The binder covers a surface of the GTP-dependent dephospho-CoA kinase from Nitrososphaerota made of an N-terminal strand and the neighbouring helices and loops, where hydrophobic side chains lie among lysines and arginines.

Target sequence: MASCPFDEDIVFGEEDKEKVRRPLGRLFEGRPPETTEKLAKHIMEIGPRMLIVVGDFSAKELRNVGIRADLYVVDGMVERHASGNFVEADALRIATENPAGTVSRKAVVALKQAISSGKRAVVYVKGEEDLLTLPAILLAPLNSIVVYGQPGVGAVSVEVTEEKKREVCGILVSVRAKRKGRTE

The starting design is a 68-residue minibinder: MRFKINSLEKYIDKKGNINYLYILDSLEPDPDGGERIEVVMVEAKTEKEALEKLKEEFKSKGWEVVEN

A model of the two together, with the target as the first chain:
Amino acid sequence: MASCPFDEDIVFGEEDKEKVRRPLGRLFEGRPPETTEKLAKHIMEIGPRMLIVVGDFSAKELRNVGIRADLYVVDGMVERHASGNFVEADALRIATENPAGTVSRKAVVALKQAISSGKRAVVYVKGEEDLLTLPAILLAPLNSIVVYGQPGVGAVSVEVTEEKKREVCGILVSVRAKRKGRTE
Amino acid sequence: MRFKINSLEKYIDKKGNINYLYILDSLEPDPDGGERIEVVMVEAKTEKEALEKLKEEFKSKGWEVVEN
């Protein structure tokens, strides 16, 4: 039996960032719009159970080529700029917070609520959304796709399998264990 | 602490064994004000066996799985 608890904030130190530098899935390297079109074709061919897109740039790029996600996880600046922000009509809107370098417990709850709703949703994140790719993979139904951007490189498509969930769980447990293994 | 099953998925692992993926939510928030989420993968031949294993593991931690 394998277990992955979300009962506290998980804070990534400098050493922990190496654990997530490798693409978690298939890398679509290159420049938009060509990389976005290849990514969109890949998504359409798979027909994922749920499409989750993390990051404003990836969200906008995929929407521009006609791909609508079931869940967007964006910083959007929703609290102050509703009219100028990333907007998805008729979507469930959930606001949360996620400090830089963190997988916050509050943000994980927000992701679970969005995924469980059965509705298209946008999670608006005060802070940084990039590490929320990890709980998104763990919480998504099997055979989903999670898309995120890799700065300076391209976009990554993660097919959500049990192996990928175990890999992500291992990363998060490892980061937690380091924190708890320090002097008490 | 009491937990409800938020979702359950059956899958076959790379060894060919049947597994069950649970996402569980706490029914009571922690004293520090947070909802607790557990993601649990259980190897079992049937859903009934998987639930029994899950309940036994949770009971060993002083937790209860509540069915809806």

The binder's third strand pairs with the target's backbone at A2, C4 and F6. Its first two strands lie over target L139 and L142, and an acidic loop reaches target R105. All structures here, and all effects on binding, are computed rather than measured. Each variant is made from, and compared with, the best design so far, called the reference.

## Variant 1: E35V, L54Y, E57M

In the binder's acidic loop, E35 forms a salt bridge with target K112, touches V109 and hydrogen-bonds to R105 through its backbone. In the binder's helix, E57 rests against target M1, which L54 only grazes. Together, the substitutions are predicted to impair binding. The variant cannot be placed reliably, so its contacts are unknown. Losing the salt bridge is a plausible cost, though the helix changes may contribute.

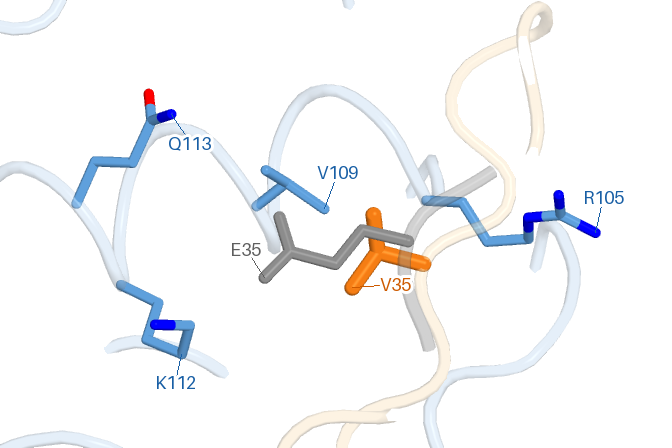
E35V, with the old side chain gray, the new one orange, and target R105, V109, K112 and Q113 blue. The close-ups each come from a single predicted structure, whose polar contacts are dashed; the text counts only contacts that most of the models share.

## Variant 2: E9L, I23M, M41E

These substitutions span three binder strands. E9 pairs with target R49 and hydrogen-bonds to the L142 backbone, I23 touches target L139, and M41 lies against target K165 and R166. Predicted binding is severely impaired, and no dependable arrangement emerges. Leucine cannot make the polar contacts of E9, which may explain part of the loss.

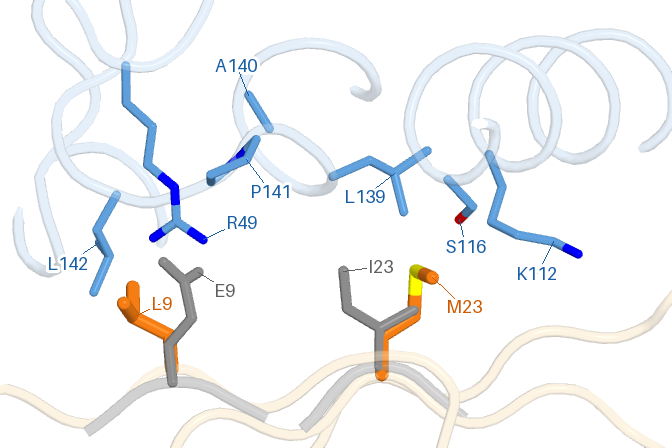
E9L and I23M, laid onto the reference pose, near target R49, L139, P141 and L142.

## Variant 3: I37D, M41Q

Both positions are on the binder's pairing strand. I37 nestles among target F6, V108, V109 and K112, while M41 pairs with the backbone of target A2. The combination is predicted to impair binding greatly. There is no trustworthy complex to inspect, but putting a carboxylate into a largely hydrophobic pocket is probably costly, whatever M41Q adds.

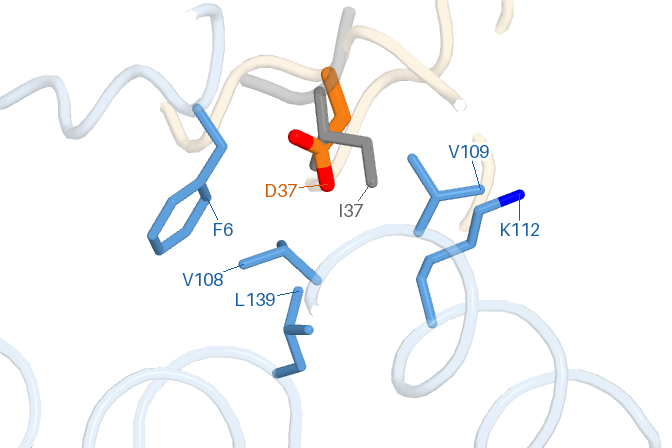
I37D, laid onto the reference pose, among target F6, V108, V109 and K112.

## Variant 4: N6F

N6, on the binder's first strand, hydrogen-bonds to target S116. Phenylalanine here is predicted to impair binding. The ring lies against target K112 and S116 but cannot keep the hydrogen bond, and binder Y11 also loses its bond to target R166. The new packing apparently does not make up for these losses.

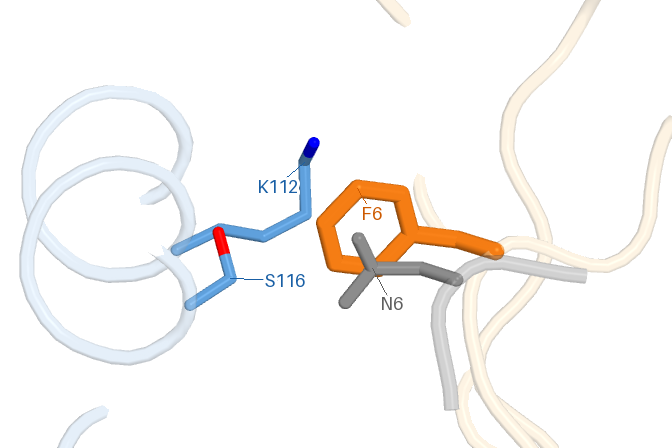
N6F beside target K112 and S116.

## Variant 5: L21F, M41R

Binder L21, on the second strand, touches target L142 and K165, and binder M41 meets target K165 and R166. These substitutions sharply impair predicted binding and leave the binder's placement uncertain. Arginine would bring a positive charge up to two basic residues, and phenylalanine may crowd its site. Either could be responsible.

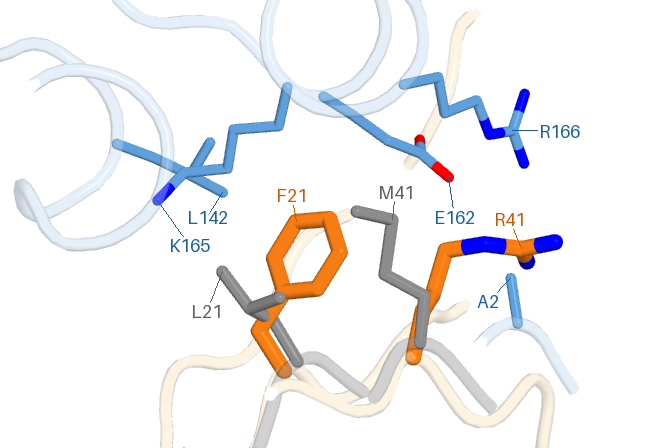
M41R and L21F with target A2, L142, E162, K165 and R166.

## Variant 6: I18P

I18, on the binder's second strand, makes no lasting contact with the target. Proline is predicted to improve binding, and this variant becomes the reference. P18 makes no lasting contact either, so the interface does not explain the gain. Proline may favor a useful local backbone shape.

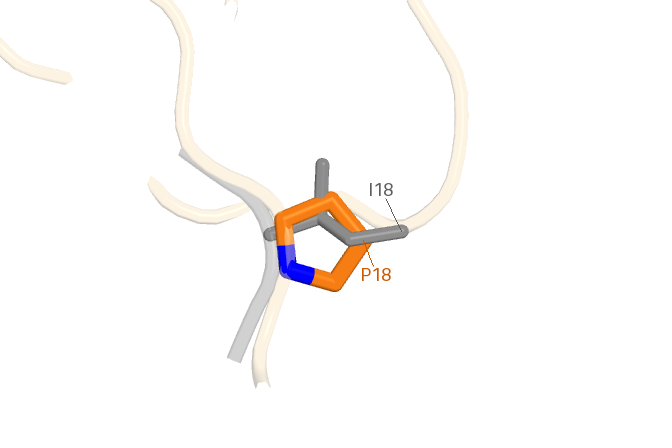
I18P, with no target residue close enough to be drawn.

## Variant 7: V40L, K53T

V40, on the binder's pairing strand, sits against target M1, while K53 in the binder's helix only brushes it. The pair is predicted to impair binding. L40 now reaches target S3 as well as M1, and T53 remains peripheral. These contacts offer no clear reason for the decline.

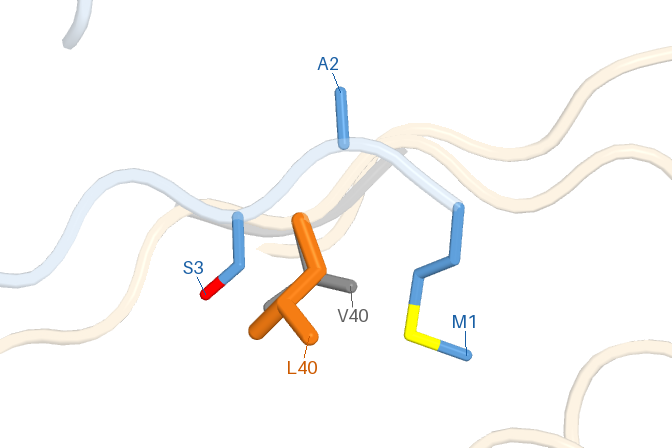
V40L beside target M1, A2 and S3.

## Variant 8: E9H, I37W, M41Q

Binder E9 forms the salt bridge to target R49, I37 occupies the pocket beside target F6, and M41 leans on target R166. Binding is predicted to be badly impaired, with no reliable docking of the variant. Histidine gives up the negative charge and tryptophan may be too large for the pocket, but the three effects cannot be separated.

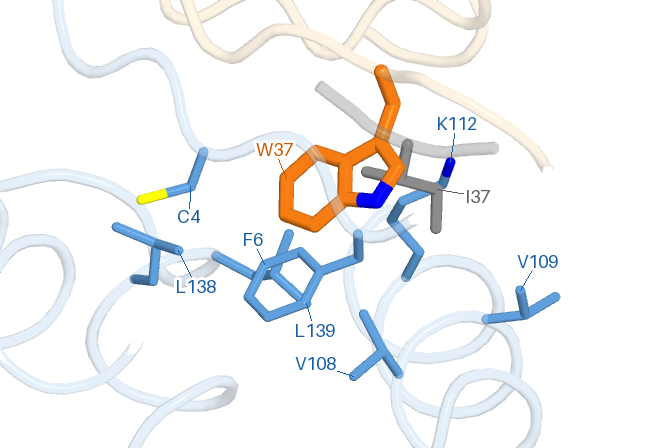
I37W among target F6, V108, V109, K112, L138 and L139.

## Variant 9: N6I, D25E, D30E

Binder N6 hydrogen-bonds to target S116. D25 on the binder's second strand and D30 in its loop form salt bridges with target K112 and R105, respectively. This set is predicted to improve binding, and all three substitutions enter the reference.

I6 now packs against target K112, and E25 keeps the salt bridge to it. E30 still touches target R105, while binder D32 picks up a salt bridge to that arginine. A lysine offers both a hydrocarbon stem and a charged tip, which may suit I6 and E25 together. Yet phenylalanine at binder position 6 also touched this lysine and fared worse, so that contact alone is no explanation.

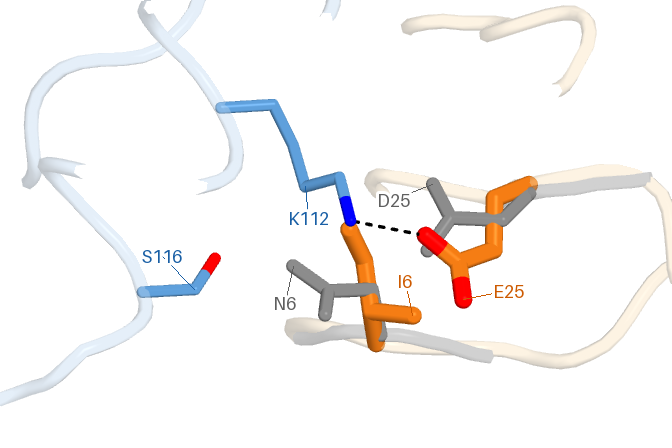
N6I and D25E with target K112 and S116.

## Variant 10: Y11R, I37Y, K53I

Y11, on the binder's first strand, contacts target L142 and E162 and hydrogen-bonds to R166. Binder I37 fills its pocket, and binder K53 skims target M1. The prediction is a large impairment of binding, without a credible bound position. Arginine may be repelled by target R166, and tyrosine may fit the pocket poorly.

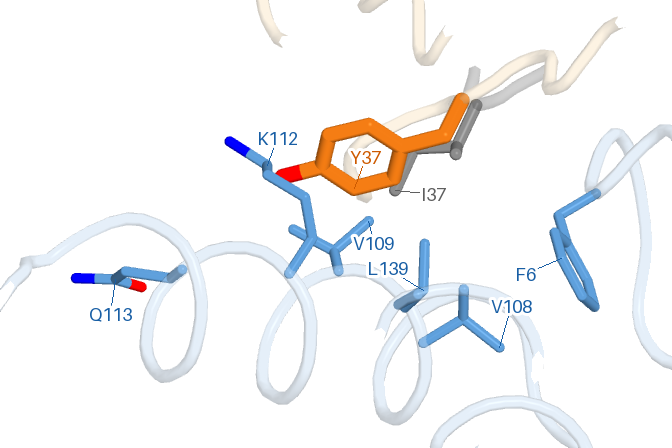
I37Y, laid onto the reference pose, near target F6, V108, V109, K112 and Q113.

## Variant 11: I23Y, E38V, V40M

Binder I23 contacts target L139. On the pairing strand, E38 hydrogen-bonds to target S3 and lies against P5, while V40 touches target M1. Changing all three is predicted to impair binding heavily, and the modelled complex is too uncertain to read. Valine cannot make the side-chain hydrogen bond, and the two larger residues may disturb packing.

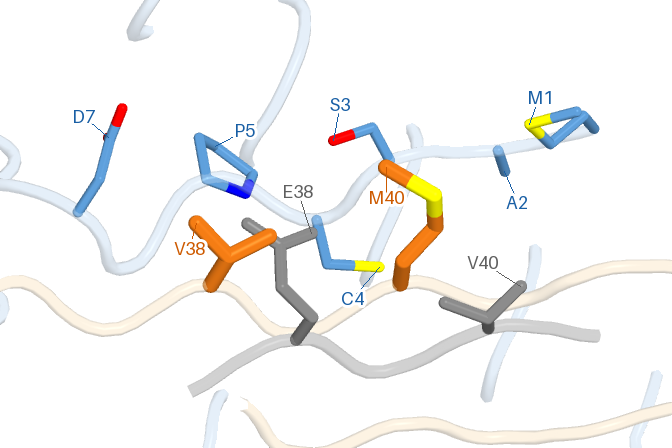
V40M and E38V along target M1, A2, S3, C4, P5 and D7.

## Variant 12: I37Y

Here only binder I37 changes, in its pocket of target F6, V108, V109 and K112. Tyrosine alone is predicted to impair binding severely. No convincing placement results, probably because the long, polar-tipped ring does not suit a site that holds isoleucine. This substitution could by itself account for the outcome of variant 10.

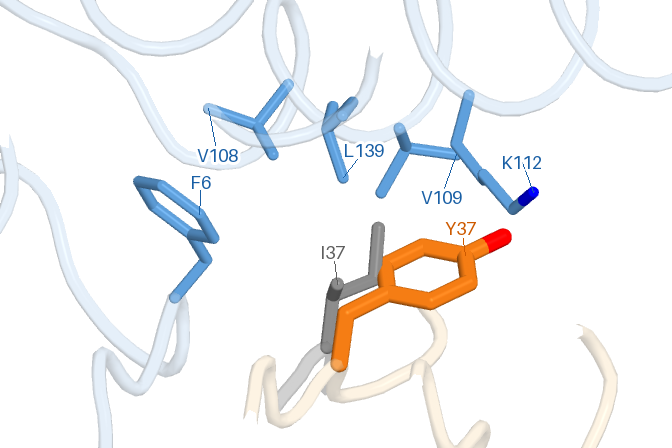
I37Y among target F6, V108, V109, K112 and L139.

## Variant 13: R2K, K15D, G34K

Binder R2, on the first strand, and K15, in a loop, have no persistent target contacts. G34, in the acidic loop, hydrogen-bonds to target R105 through its backbone. Predicted binding is impaired. K34 keeps that bond and adds contact with target V109, so the contacts do not explain the result. The loop may prefer glycine's flexibility, or a lysine may be unwelcome near basic target residues, though the other substitutions could also matter.

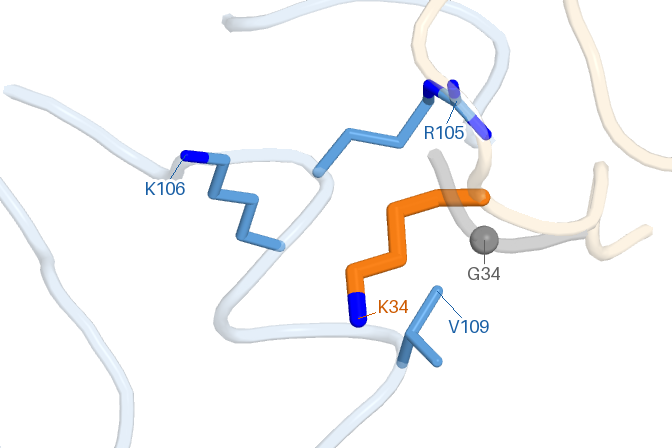
G34K beside target R105, K106 and V109.

## Variant 14: E25D, W63Y

Binder E25, paired with target K112, returns to aspartate. W63, on the binder's fourth strand, has no stable target contact. The two substitutions are predicted to improve binding, and both are kept.

D25 retains the salt bridge, and Y63 stays out of the interface. Elsewhere, binder K61 gains a hydrogen bond to target S3, while binder R36 loses both its salt bridge with target D7 and an unfavorable approach to target R176. The benefit may come from these indirect adjustments, and it cannot be assigned to either substitution.

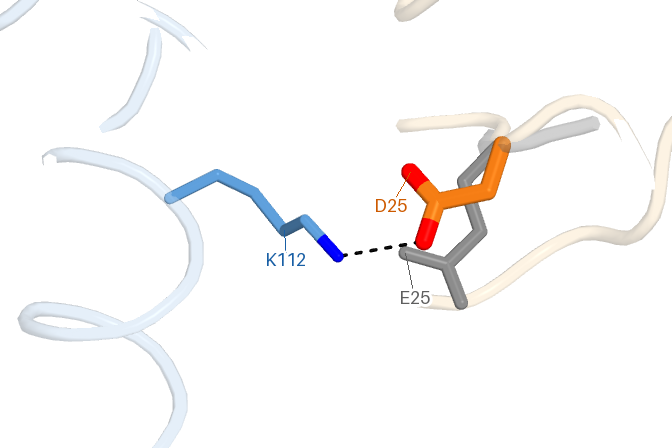
E25D beside target K112.

## Variant 15: I37F

Binder I37 pairs with the backbone of target F6 and packs against F6, V108, V109 and K112. Phenylalanine is predicted to impair binding greatly. F37 keeps these contacts and adds target L139. Binder V39 and M41 gain target L138 and C169, respectively, and binder R36 recovers its salt bridge with target D7. However, binder I6, E9 and L21 lose their respective packing against target K112, P141 and L142. The larger ring plausibly shifts the sheet, loosening its first two strands.

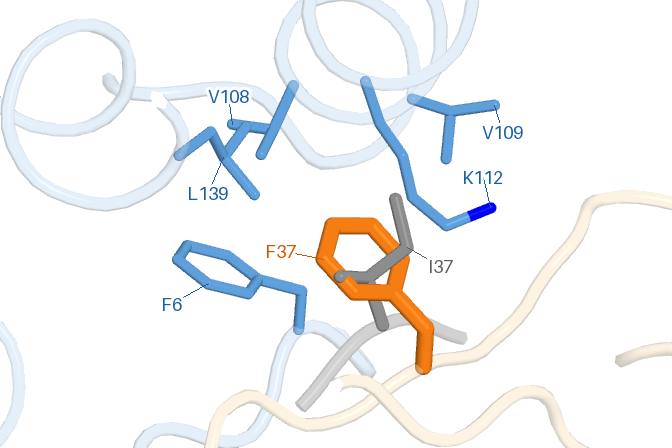
I37F among target F6, V108, V109, K112 and L139.

## The final design

Variant 14 is the best overall. It carries N6I, I18P, D30E and W63Y, has a confidently modelled interface, and is predicted to bind far better than the starting design.

Final sequence: MRFKIISLEKYIDKKGNPNYLYILDSLEPEPDGGERIEVVMVEAKTEKEALEKLKEEFKSKGYEVVEN

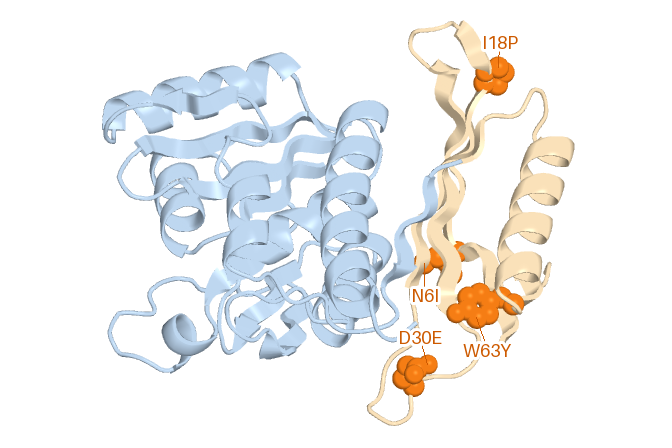
The final complex, with the target pale blue, the binder pale orange and the side chains that differ from the start as orange spheres.

## What this target wants

The predictions favor a binder strand that pairs with the target's N-terminal strand through positions 37, 39 and 41. The clearest preference is for compact, hydrophobic isoleucine at 37. Phenylalanine and tyrosine each fare very poorly there, as do combinations containing aspartate or tryptophan. Methionine at 41 and aliphatic residues at 21 and 23 also appear favored, although they were only changed alongside other positions.

Around this core, the favored designs place binder Y11 on target L142 and meet basic residues with acidic ones: binder E9 for target R49, binder D25 and E35 for target K112, and binder D32 for target R105. The predictions argue against removing these charges, adding positive ones opposite the basic rim, or forcing larger rings into the core, even when they make additional contacts.